# Side-chain edits to a minibinder against an Arthrobacter lipoprotein

The binder covers a surface of the target, an Arthrobacter lipoprotein, made up of an exposed β-strand, the loop that follows it and the next strand. Serines and threonines are plentiful there, interspersed with aliphatic side chains.

Target sequence: MLSTSKRMAVLLSTAGLISGSAVLATPAAAAGTECEPGDVKTSFNHHYVTTSKEAVSSITLSNVSGSEAPTSVTAKTDGTATASVSGPVPFDEILAPLQAQVSADASARETWTESDAVKVTGPMPAGQSRVAEYGFTIVTFSGAQQTCQLDGQFGPQARFAGTAPTGTYVENYTLPYVP

Starting binder, 71 residues: GKKLIRHRIEHQLSDNIIAQIFFDFDKDNPSVLYRVIIILILPGPVSEEEIEEAMERAQEIAREALEALRQ

In silico complex, binder last:
């Protein structure tokens, strides 16, 4: 690796030292630079980050009988949620900053497998319905990526918006009526 | 909001258990399945074993029907 000597920018000596022999002025050495050329900055609009649930399936037991019913049911399911992004920045460049700045559990893909059984449990009163809803948790995000230019300033914003899975969920609840 | 196309299937699984199965597809992209809903309606008394067997049967029916809908 080349030495860290300031000679690259510097040996090239300070400006105006000797006429015609100073080759000092390099744009990259200018005072007030924000970044090193090639650096990438990814920022997010944190005010507009939201989380949501995307149901893959639901199971409902509707007890229209005159008596209490058991509801211990295990269901096997599978499914996949995949990150999606619009704009010129591919998701594989967004993922690490998204995890660091917004949601540590974000991923490009989340999968249920057959071994991830979903269970509806507990007794169900007469005239009621029991629901198990299951699926994925989703983060919705937007932001911009900028690349440091040769002059040491970040370039124009490449804007992006998208969604990514952050995990799975199961919710159980009761409806006061049959559907 | 999201626009869906729903396909519905109903089966009498036993005297006291009716299965209704719904497949919601994206209306603008019908090859995309949004969700599957399985409803077991219990018009009369049932045992835990009967419900478990019915759910297994309903899920098998749903899987077979989904395969048919995607062809």
């Amino acid at each position: 690796m080349l030495s860290t000597s300031k000679r690259m920018a510097v040996l090239l000596s300070t400006a105006g030292l000797i006429s015609g022999s100073a080759v000092l002025a390099t744009p990259a050495a200018a005072a007030g630079t924000e970044c090193e050329p090639g650096d990438v900055k990814t920022s997010f609009n944190h005010h507009y980050v939201t989380t949501s649930k995307e149901a893959v399936s639901s199971i409902t037991l509707s007890n229209v009988s005159g008596s209490e019913a058991p509801t211990s049911v295990t269901a096997k399911t599978d499914g996949t949620a995949t990150a999606s992004v619009s704009g010129p920045v591919p998701f594989d460049e967004i993922l690490a900053p998204l995890q660091a700045q917004v949601s540590a559990d974000a991923s490009a893909r989340e999968t249920w497998t057959e071994s991830d059984a979903v269970k509806v449990t507990g007794p169900m009163p007469a005239g009621q319905s029991r629901v198990a809803e299951y699926g994925f948790t989703i983060v919705t995000f937007s932001g911009a990526q900028q690349t440091c230019q040769l002059d040491g300033q970040f370039g124009p914003q490449a804007r992006f918006a998208g969604t990514a899975p952050t995990g799975t969920y199961v919710e159980n609840y009761t409806l006061p009526y049959v559907p | 909001g999201k626009k869906l196309i729903r396909h519905r299937i109903e089966h009498q699984l036993s005297d006291n258990i009716i299965a209704q199965i719904f497949f919601d597809f994206d209306k603008d992209n019908p090859s995309v399945l949004y969700r599957v809903i399985i409803i077991l309606i219990l018009p009369g008394p049932v045992s835990e074993e009967e419900i478990e067997e019915a759910m297994e049967r309903a899920q098998e029916i749903a899987r077979e029907a989904l395969e048919a809908l995607r062809q």

All structures and binding effects here are computed, not measured, and may be mistaken.

At the start, the binder's third strand pairs with the target through backbone hydrogen bonds from Val36, Ile38, Leu40 and Leu42. The binder's helix lies alongside, touching target Ile59, Leu61, Pro70, Ser72 and Val73. Each trial edits the incumbent, the best design so far, and is compared with it.

## Trial 1: Arg35 to Ser, Ile51 to Asn

The first edits are Arg35 to Ser and Ile51 to Asn, and the resulting binder is predicted to be looser than the incumbent. Strand residue Arg35 only grazes the target, whereas Ile51, on the helix, rests against target Leu61 and Pro70. The variant cannot be placed reliably. A polar amide may suit that nonpolar patch poorly, but the two edits are not separated.

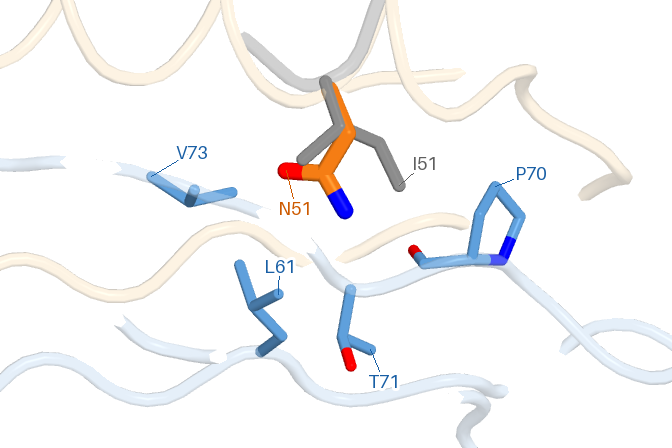
Ile51 to Asn, laid onto the earlier pose near target Leu61, Pro70 and Val73, with the old side chain gray, the new one orange and target residues blue. In every panel, a dashed line is a polar contact in that particular model; the description keeps to bonds found in a majority of the models.

## Trial 2: Ile37 to Ala, Leu42 to His

Ile37 to Ala with Leu42 to His is classed as reducing predicted affinity. Ile37 has little contact with the target, but Leu42 closes the paired strand, bonding through its backbone to target Ser62, Val64 and Ser65 and lying against Asn63. Again no dependable pose emerges. Alanine favors strands less than isoleucine and histidine is more polar than leucine, so either could contribute.

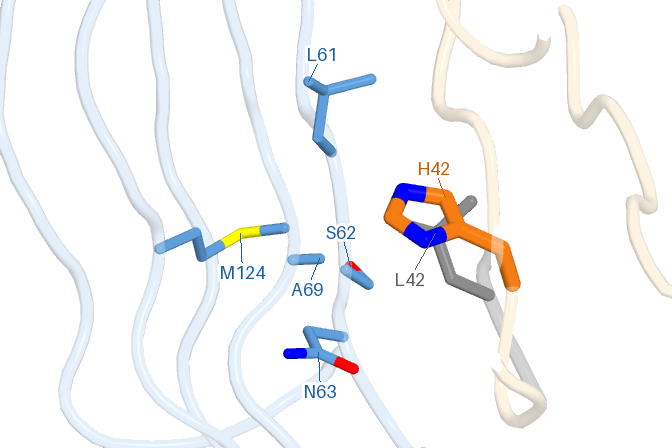
Leu42 to His, laid onto the earlier pose near target Leu61, Asn63 and Met124.

## Trial 3: Tyr34 to Lys, Ile37 to Met, Leu42 to Gln

With Tyr34 to Lys, Ile37 to Met and Leu42 to Gln, predicted recognition of the target is poorer than in the incumbent. Of these strand residues, only Leu42 makes substantial contact. The variant's placement is too uncertain to assign new contacts, although a second polar replacement at 42 hints that the site prefers hydrocarbon.

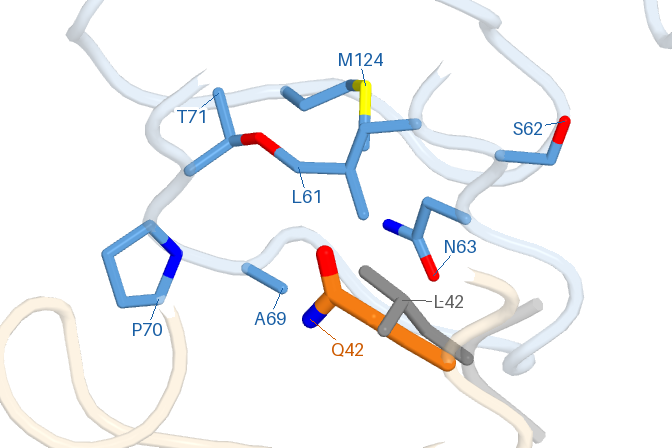
Leu42 to Gln, with target Leu61, Asn63, Ala69 and Met124.

## Trial 4: Ser31 to Val, Leu42 to Phe

Ser31 to Val and Leu42 to Phe yield a binder predicted to be far tighter than the incumbent. Loop position 31 makes no lasting contact before or after. Phe42 preserves the backbone bonds and the contact with target Asn63, and also reaches Leu61, Ala69 and Met124, while binder Ile51 loses touch with target Leu61. The ring plausibly fills a nonpolar recess better than leucine, though it is not tested alone. Both edits are carried forward.

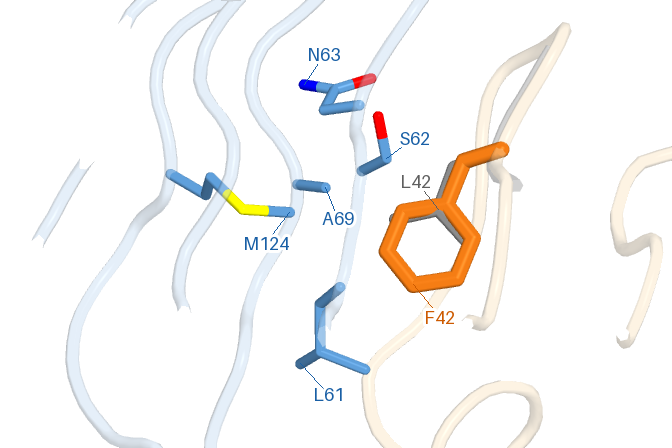
Leu42 to Phe, with target Leu61, Asn63, Ala69 and Met124.

## Trial 5: Arg35 to Trp, Glu48 to Tyr

The pair Arg35 to Trp and Glu48 to Tyr is computed to lower affinity. In the incumbent, Arg35 lies against target Val56, which tryptophan merely brushes. On the helix, Glu48 meets target Pro70 and Ser72, and tyrosine retains only Ser72. Rigid rings may settle onto these surfaces less readily than flexible, charged chains.

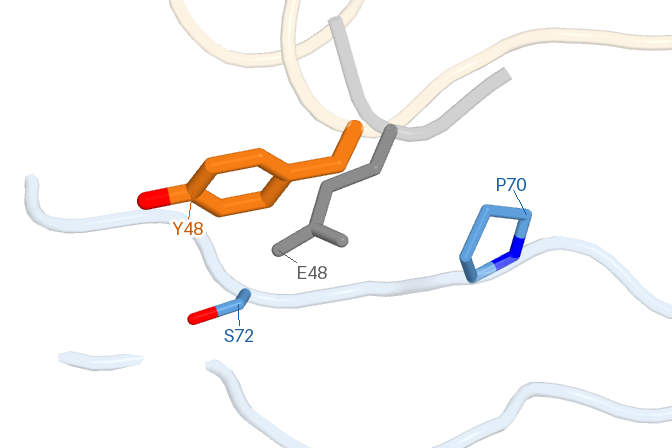
Glu48 to Tyr, with target Pro70 and Ser72.

## Trial 6: Val36 to Ile, Glu52 to Gln

In the variant with Val36 to Ile and Glu52 to Gln, modelled recognition improves on the incumbent. Ile36 remains β-branched and keeps the pairing with target Val56 and Ser58, although a bond to Ser57 lapses, as does the contact of binder Phe42 with target Ala69. On the helix, Gln52 still meets target Val73 and adds a hydrogen bond to the Thr74 backbone. Its amide can donate such a bond, unlike a carboxylate, which may explain part of the gain. Both edits are kept.

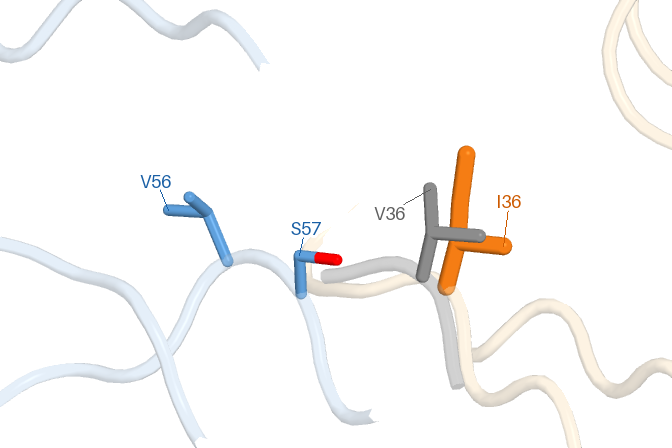
Val36 to Ile, with target Val56 and Ser57.

## Trial 7: Tyr34 to Ala, Leu40 to Phe

Tyr34 to Ala and Leu40 to Phe give a binder expected to hold the target more loosely than the incumbent. Position 34 stays marginal. Phe40 maintains leucine's pairing with target Thr60 and Ser62 and its contact with Leu61, and adds Ile59. These contacts do not explain the loss; crowding by the ring or removal of the tyrosine could matter.

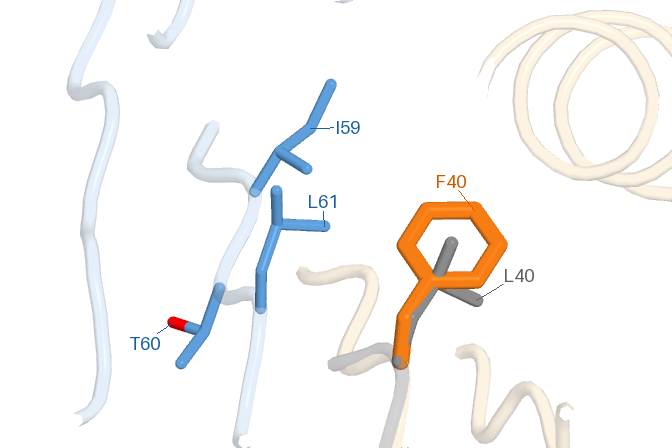
Leu40 to Phe, with target Ile59, Thr60 and Leu61.

## Trial 8: Ile36 to Asn, Ile51 to Phe, Gln59 to Phe

Together, Ile36 to Asn, Ile51 to Phe and Gln59 to Phe are classed as strongly reducing predicted affinity. Asn36 stays paired but is a poorer strand former. Phe51 extends from target Val73 to Leu61 and Pro70, while Phe59, further along the helix, gains packing but forfeits the bond to the target Lys76 backbone. Binder Gln52 exchanges its target Val73 and Thr74 contacts for a bond to Ser72, which binder Glu48 no longer touches. The added bulk may unseat the helix.

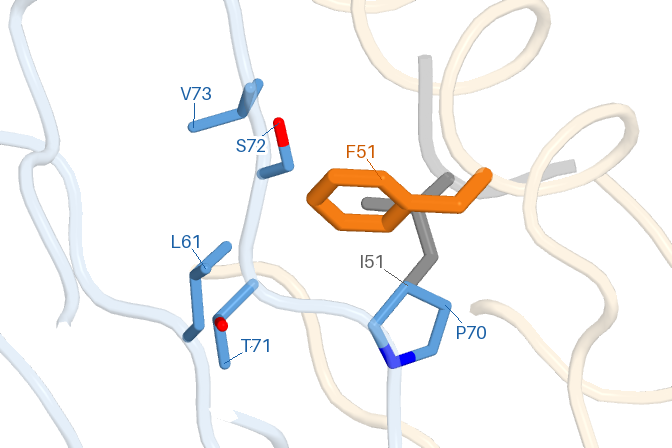
Ile51 to Phe, with target Leu61, Pro70, Ser72 and Val73.

## Trial 9: Tyr34 to Thr, Leu40 to Thr

With Tyr34 to Thr and Leu40 to Thr, predicted recognition is much poorer than in the incumbent. Position 34 remains peripheral. Thr40 keeps the backbone bonds but no longer covers target Leu61, which binder Met55 now contacts, and binder Gln59 leaves target Ala75. A short, polar side chain probably leaves this nonpolar site underfilled.

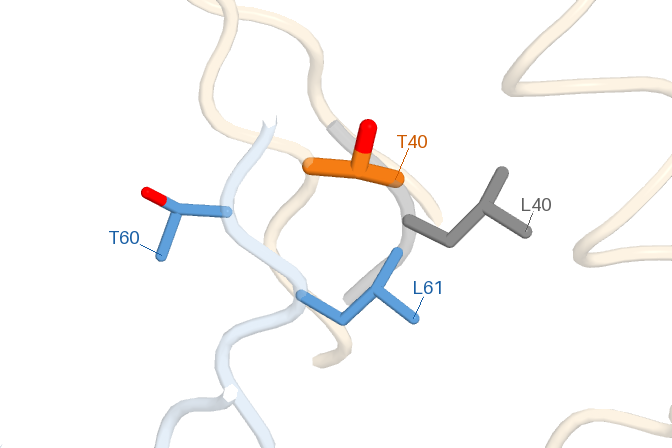
Leu40 to Thr, with target Thr60 and Leu61.

## Trial 10: Pro43 to Val, Gln52 to Thr, Met55 to Leu

Pro43 to Val, Gln52 to Thr and Met55 to Leu produce a binder predicted to be about as tight as the incumbent. In the loop, Val43 makes firmer contact with target Val64 than proline does. Thr52 loses the bond to target Thr74 and scarcely reaches Val73, while Leu55 covers Ile59, Val73 and Ala75 as methionine does. Gains and losses may cancel, and the incumbent stands.

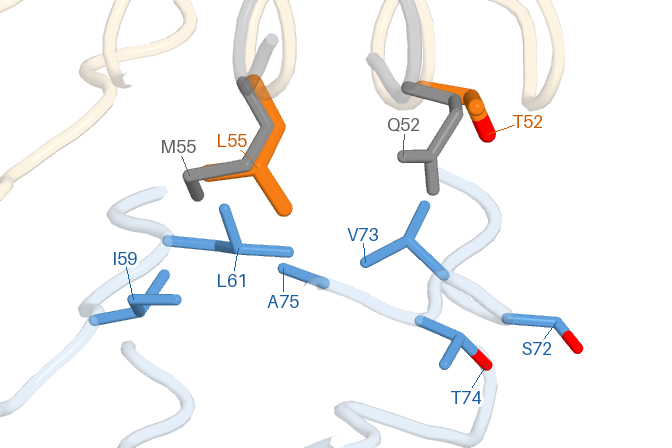
Met55 to Leu and Gln52 to Thr, with target Ile59, Val73, Thr74 and Ala75.

## Trial 11: Ile39 to Val, Glu48 to Phe, Gln52 to Ser

The combination of Ile39 to Val, Glu48 to Phe and Gln52 to Ser is computed to lower affinity greatly. Strand residue Val39 still meets target Thr60, and Phe48 still meets Pro70 and Ser72. Ser52 loses target Val73 and Thr74 and only brushes Ser72. Since Thr52 also loses that bond in a variant that holds level, the bond alone seems an insufficient explanation, and replacing the charge at 48 with a ring may contribute.

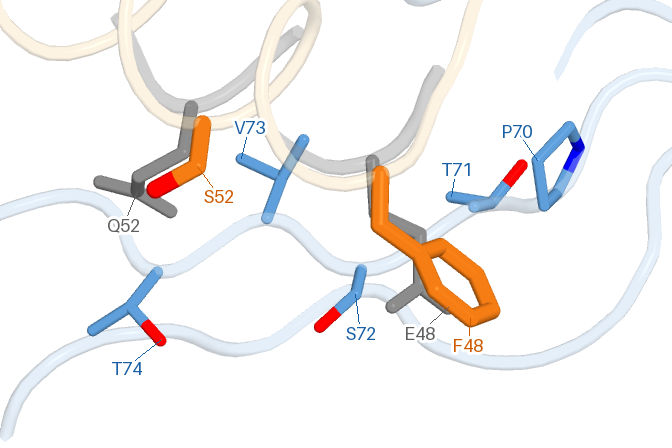
Glu48 to Phe and Gln52 to Ser, with target Pro70, Ser72, Val73 and Thr74.

## Trial 12: Ile38 to Leu, Ile51 to Tyr

In the variant with Ile38 to Leu and Ile51 to Tyr, modelled recognition falls far below the incumbent's. Leu38 stays paired and adds contact with target Ile59. Tyr51 leaves target Val73 for Leu61, Thr71 and Ser72, bonding to the Ser72 backbone. Meanwhile binder Glu48 loses target Ser72, and binder Gln52 loses target Val73 and Thr74. As with Phe51, the ring appears to gain contacts at its neighbors' expense.

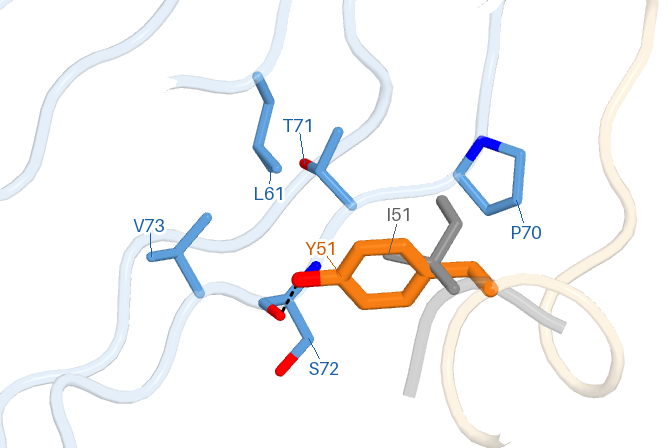
Ile51 to Tyr, with target Leu61, Thr71, Ser72 and Val73.

## Trial 13: Arg35 to His, Phe42 to Arg

Arg35 to His and Phe42 to Arg make a binder predicted to be looser than the incumbent. His35 bonds to target Ser58 instead of resting on Val56. Arg42 gives up the ring's packing and backbone bonds, just grazing target Ser65. The pose shifts: binder Tyr34 now pairs with target Val56, while binder Ile38 and Leu40 lose their bonds to target Ser58 and Thr60. A charge is probably unwelcome in the recess that Phe42 occupies.

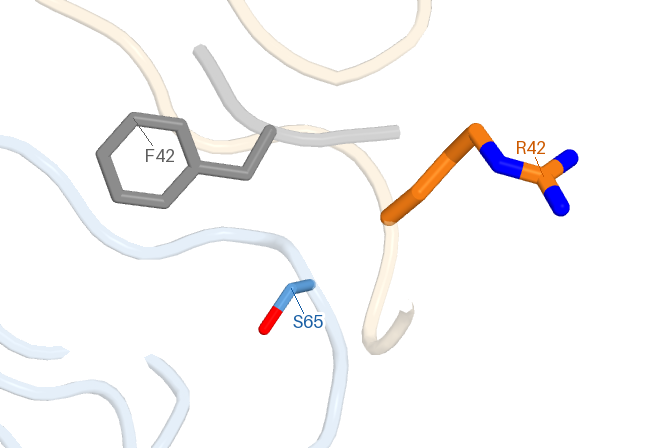
Phe42 to Arg near target Ser65, with the old binder laid onto the new pose.

## Trial 14: Ile36 to Glu, Ser47 to Pro

Ile36 to Glu with Ser47 to Pro is classed as sharply reducing predicted affinity. Glu36 remains paired and regains the bond to target Ser57, but binder Arg35 loses target Val56. In the loop before the helix, Pro47 lacks serine's faint contact with target Pro70. These small changes hardly account for the drop; glutamate may destabilize the strand, or proline may disturb the helix start.

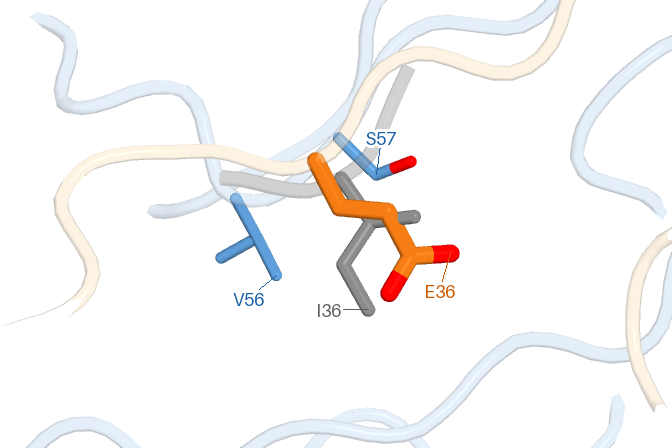
Ile36 to Glu, with target Val56 and Ser57.

## Trial 15: Phe23 to Ile, Ile37 to Lys, Pro43 to Thr

With Phe23 to Ile, Ile37 to Lys and Pro43 to Thr, predicted recognition is better than in the incumbent. Position 23, on the second strand, makes no lasting target contact, and positions 37 and 43 remain glancing. The gains arise in the binder loop before the third strand: Asn29 bonds to target Glu54, Pro30 meets target Ser84, and Val31 pairs with target Thr82. The effect seems indirect and cannot be assigned to one edit. All three are carried forward.

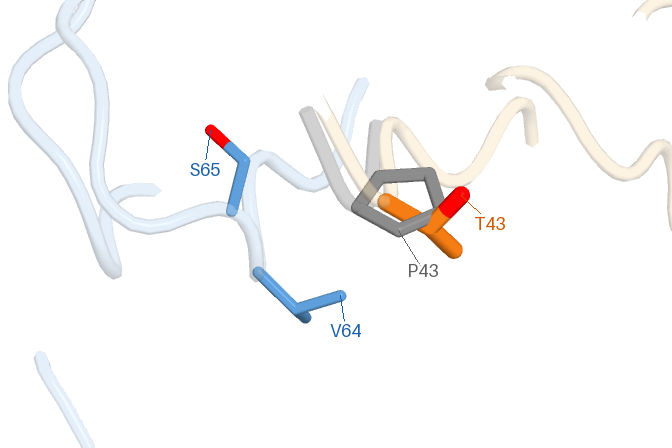
Pro43 to Thr, with target Val64 and Ser65.

## Trial 16: Pro30 to Met, Tyr34 to Thr, Ile38 to Leu

Pro30 to Met, Tyr34 to Thr and Ile38 to Leu leave the binder about as tight as the incumbent in the prediction, and are not kept. Met30 still meets target Ser84, Thr34 stays marginal, and Leu38 retains the pairing with target Ser58 and Thr60. This tolerance suggests that Thr40 and Tyr51 drive the losses in trials 9 and 12, although the background differs.

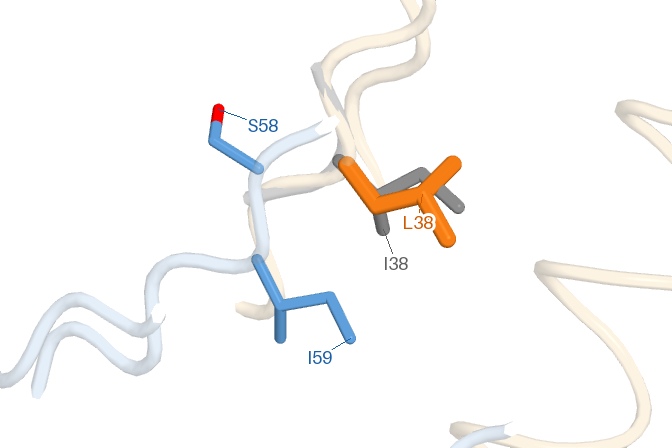
Ile38 to Leu, with target Ser58 and Ile59.

## Final design

The best design is that of trial 15, predicted to bind far better than the start, with a confidently modelled interface. It carries Phe23 to Ile, Ser31 to Val, Val36 to Ile, Ile37 to Lys, Leu42 to Phe, Pro43 to Thr and Glu52 to Gln.

Final sequence: GKKLIRHRIEHQLSDNIIAQIFIDFDKDNPVVLYRIKIILIFTGPVSEEEIQEAMERAQEIAREALEALRQ

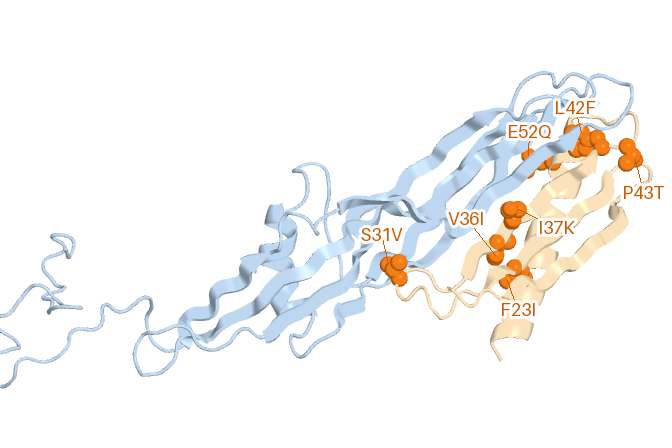
The final complex, with the target pale blue, the binder pale orange and side chains that differ from the start as orange spheres.

## What the target wants

The predictions favor a binder strand paired through positions 36, 38, 40 and 42 with the target edge from Val56 to Ser65. Within that strand they favor a β-branched hydrophobe at 36, isoleucine or leucine at 38, leucine at 40 and phenylalanine at 42, the last two covering target Leu61. Ahead of it, binder Arg35 forms a salt bridge with target Glu54, and binder Val31 packs against target Ala81 and Ile138.

On the helix, they favor Glu48 beside target Pro70 and Ser72, a compact aliphatic residue at 51, and methionine or leucine at 55 over target Ile59, Val73 and Ala75. Glutamines at 52 and 59 reach the target backbone, though the bond from 52 appears dispensable.

Since every trial combines edits, the cautions are inferences: the predictions disfavor polar or charged residues at 36, 40 and 42, rings at 35, 40, 48 and 51, and bulk that gains contacts by displacing its neighbors.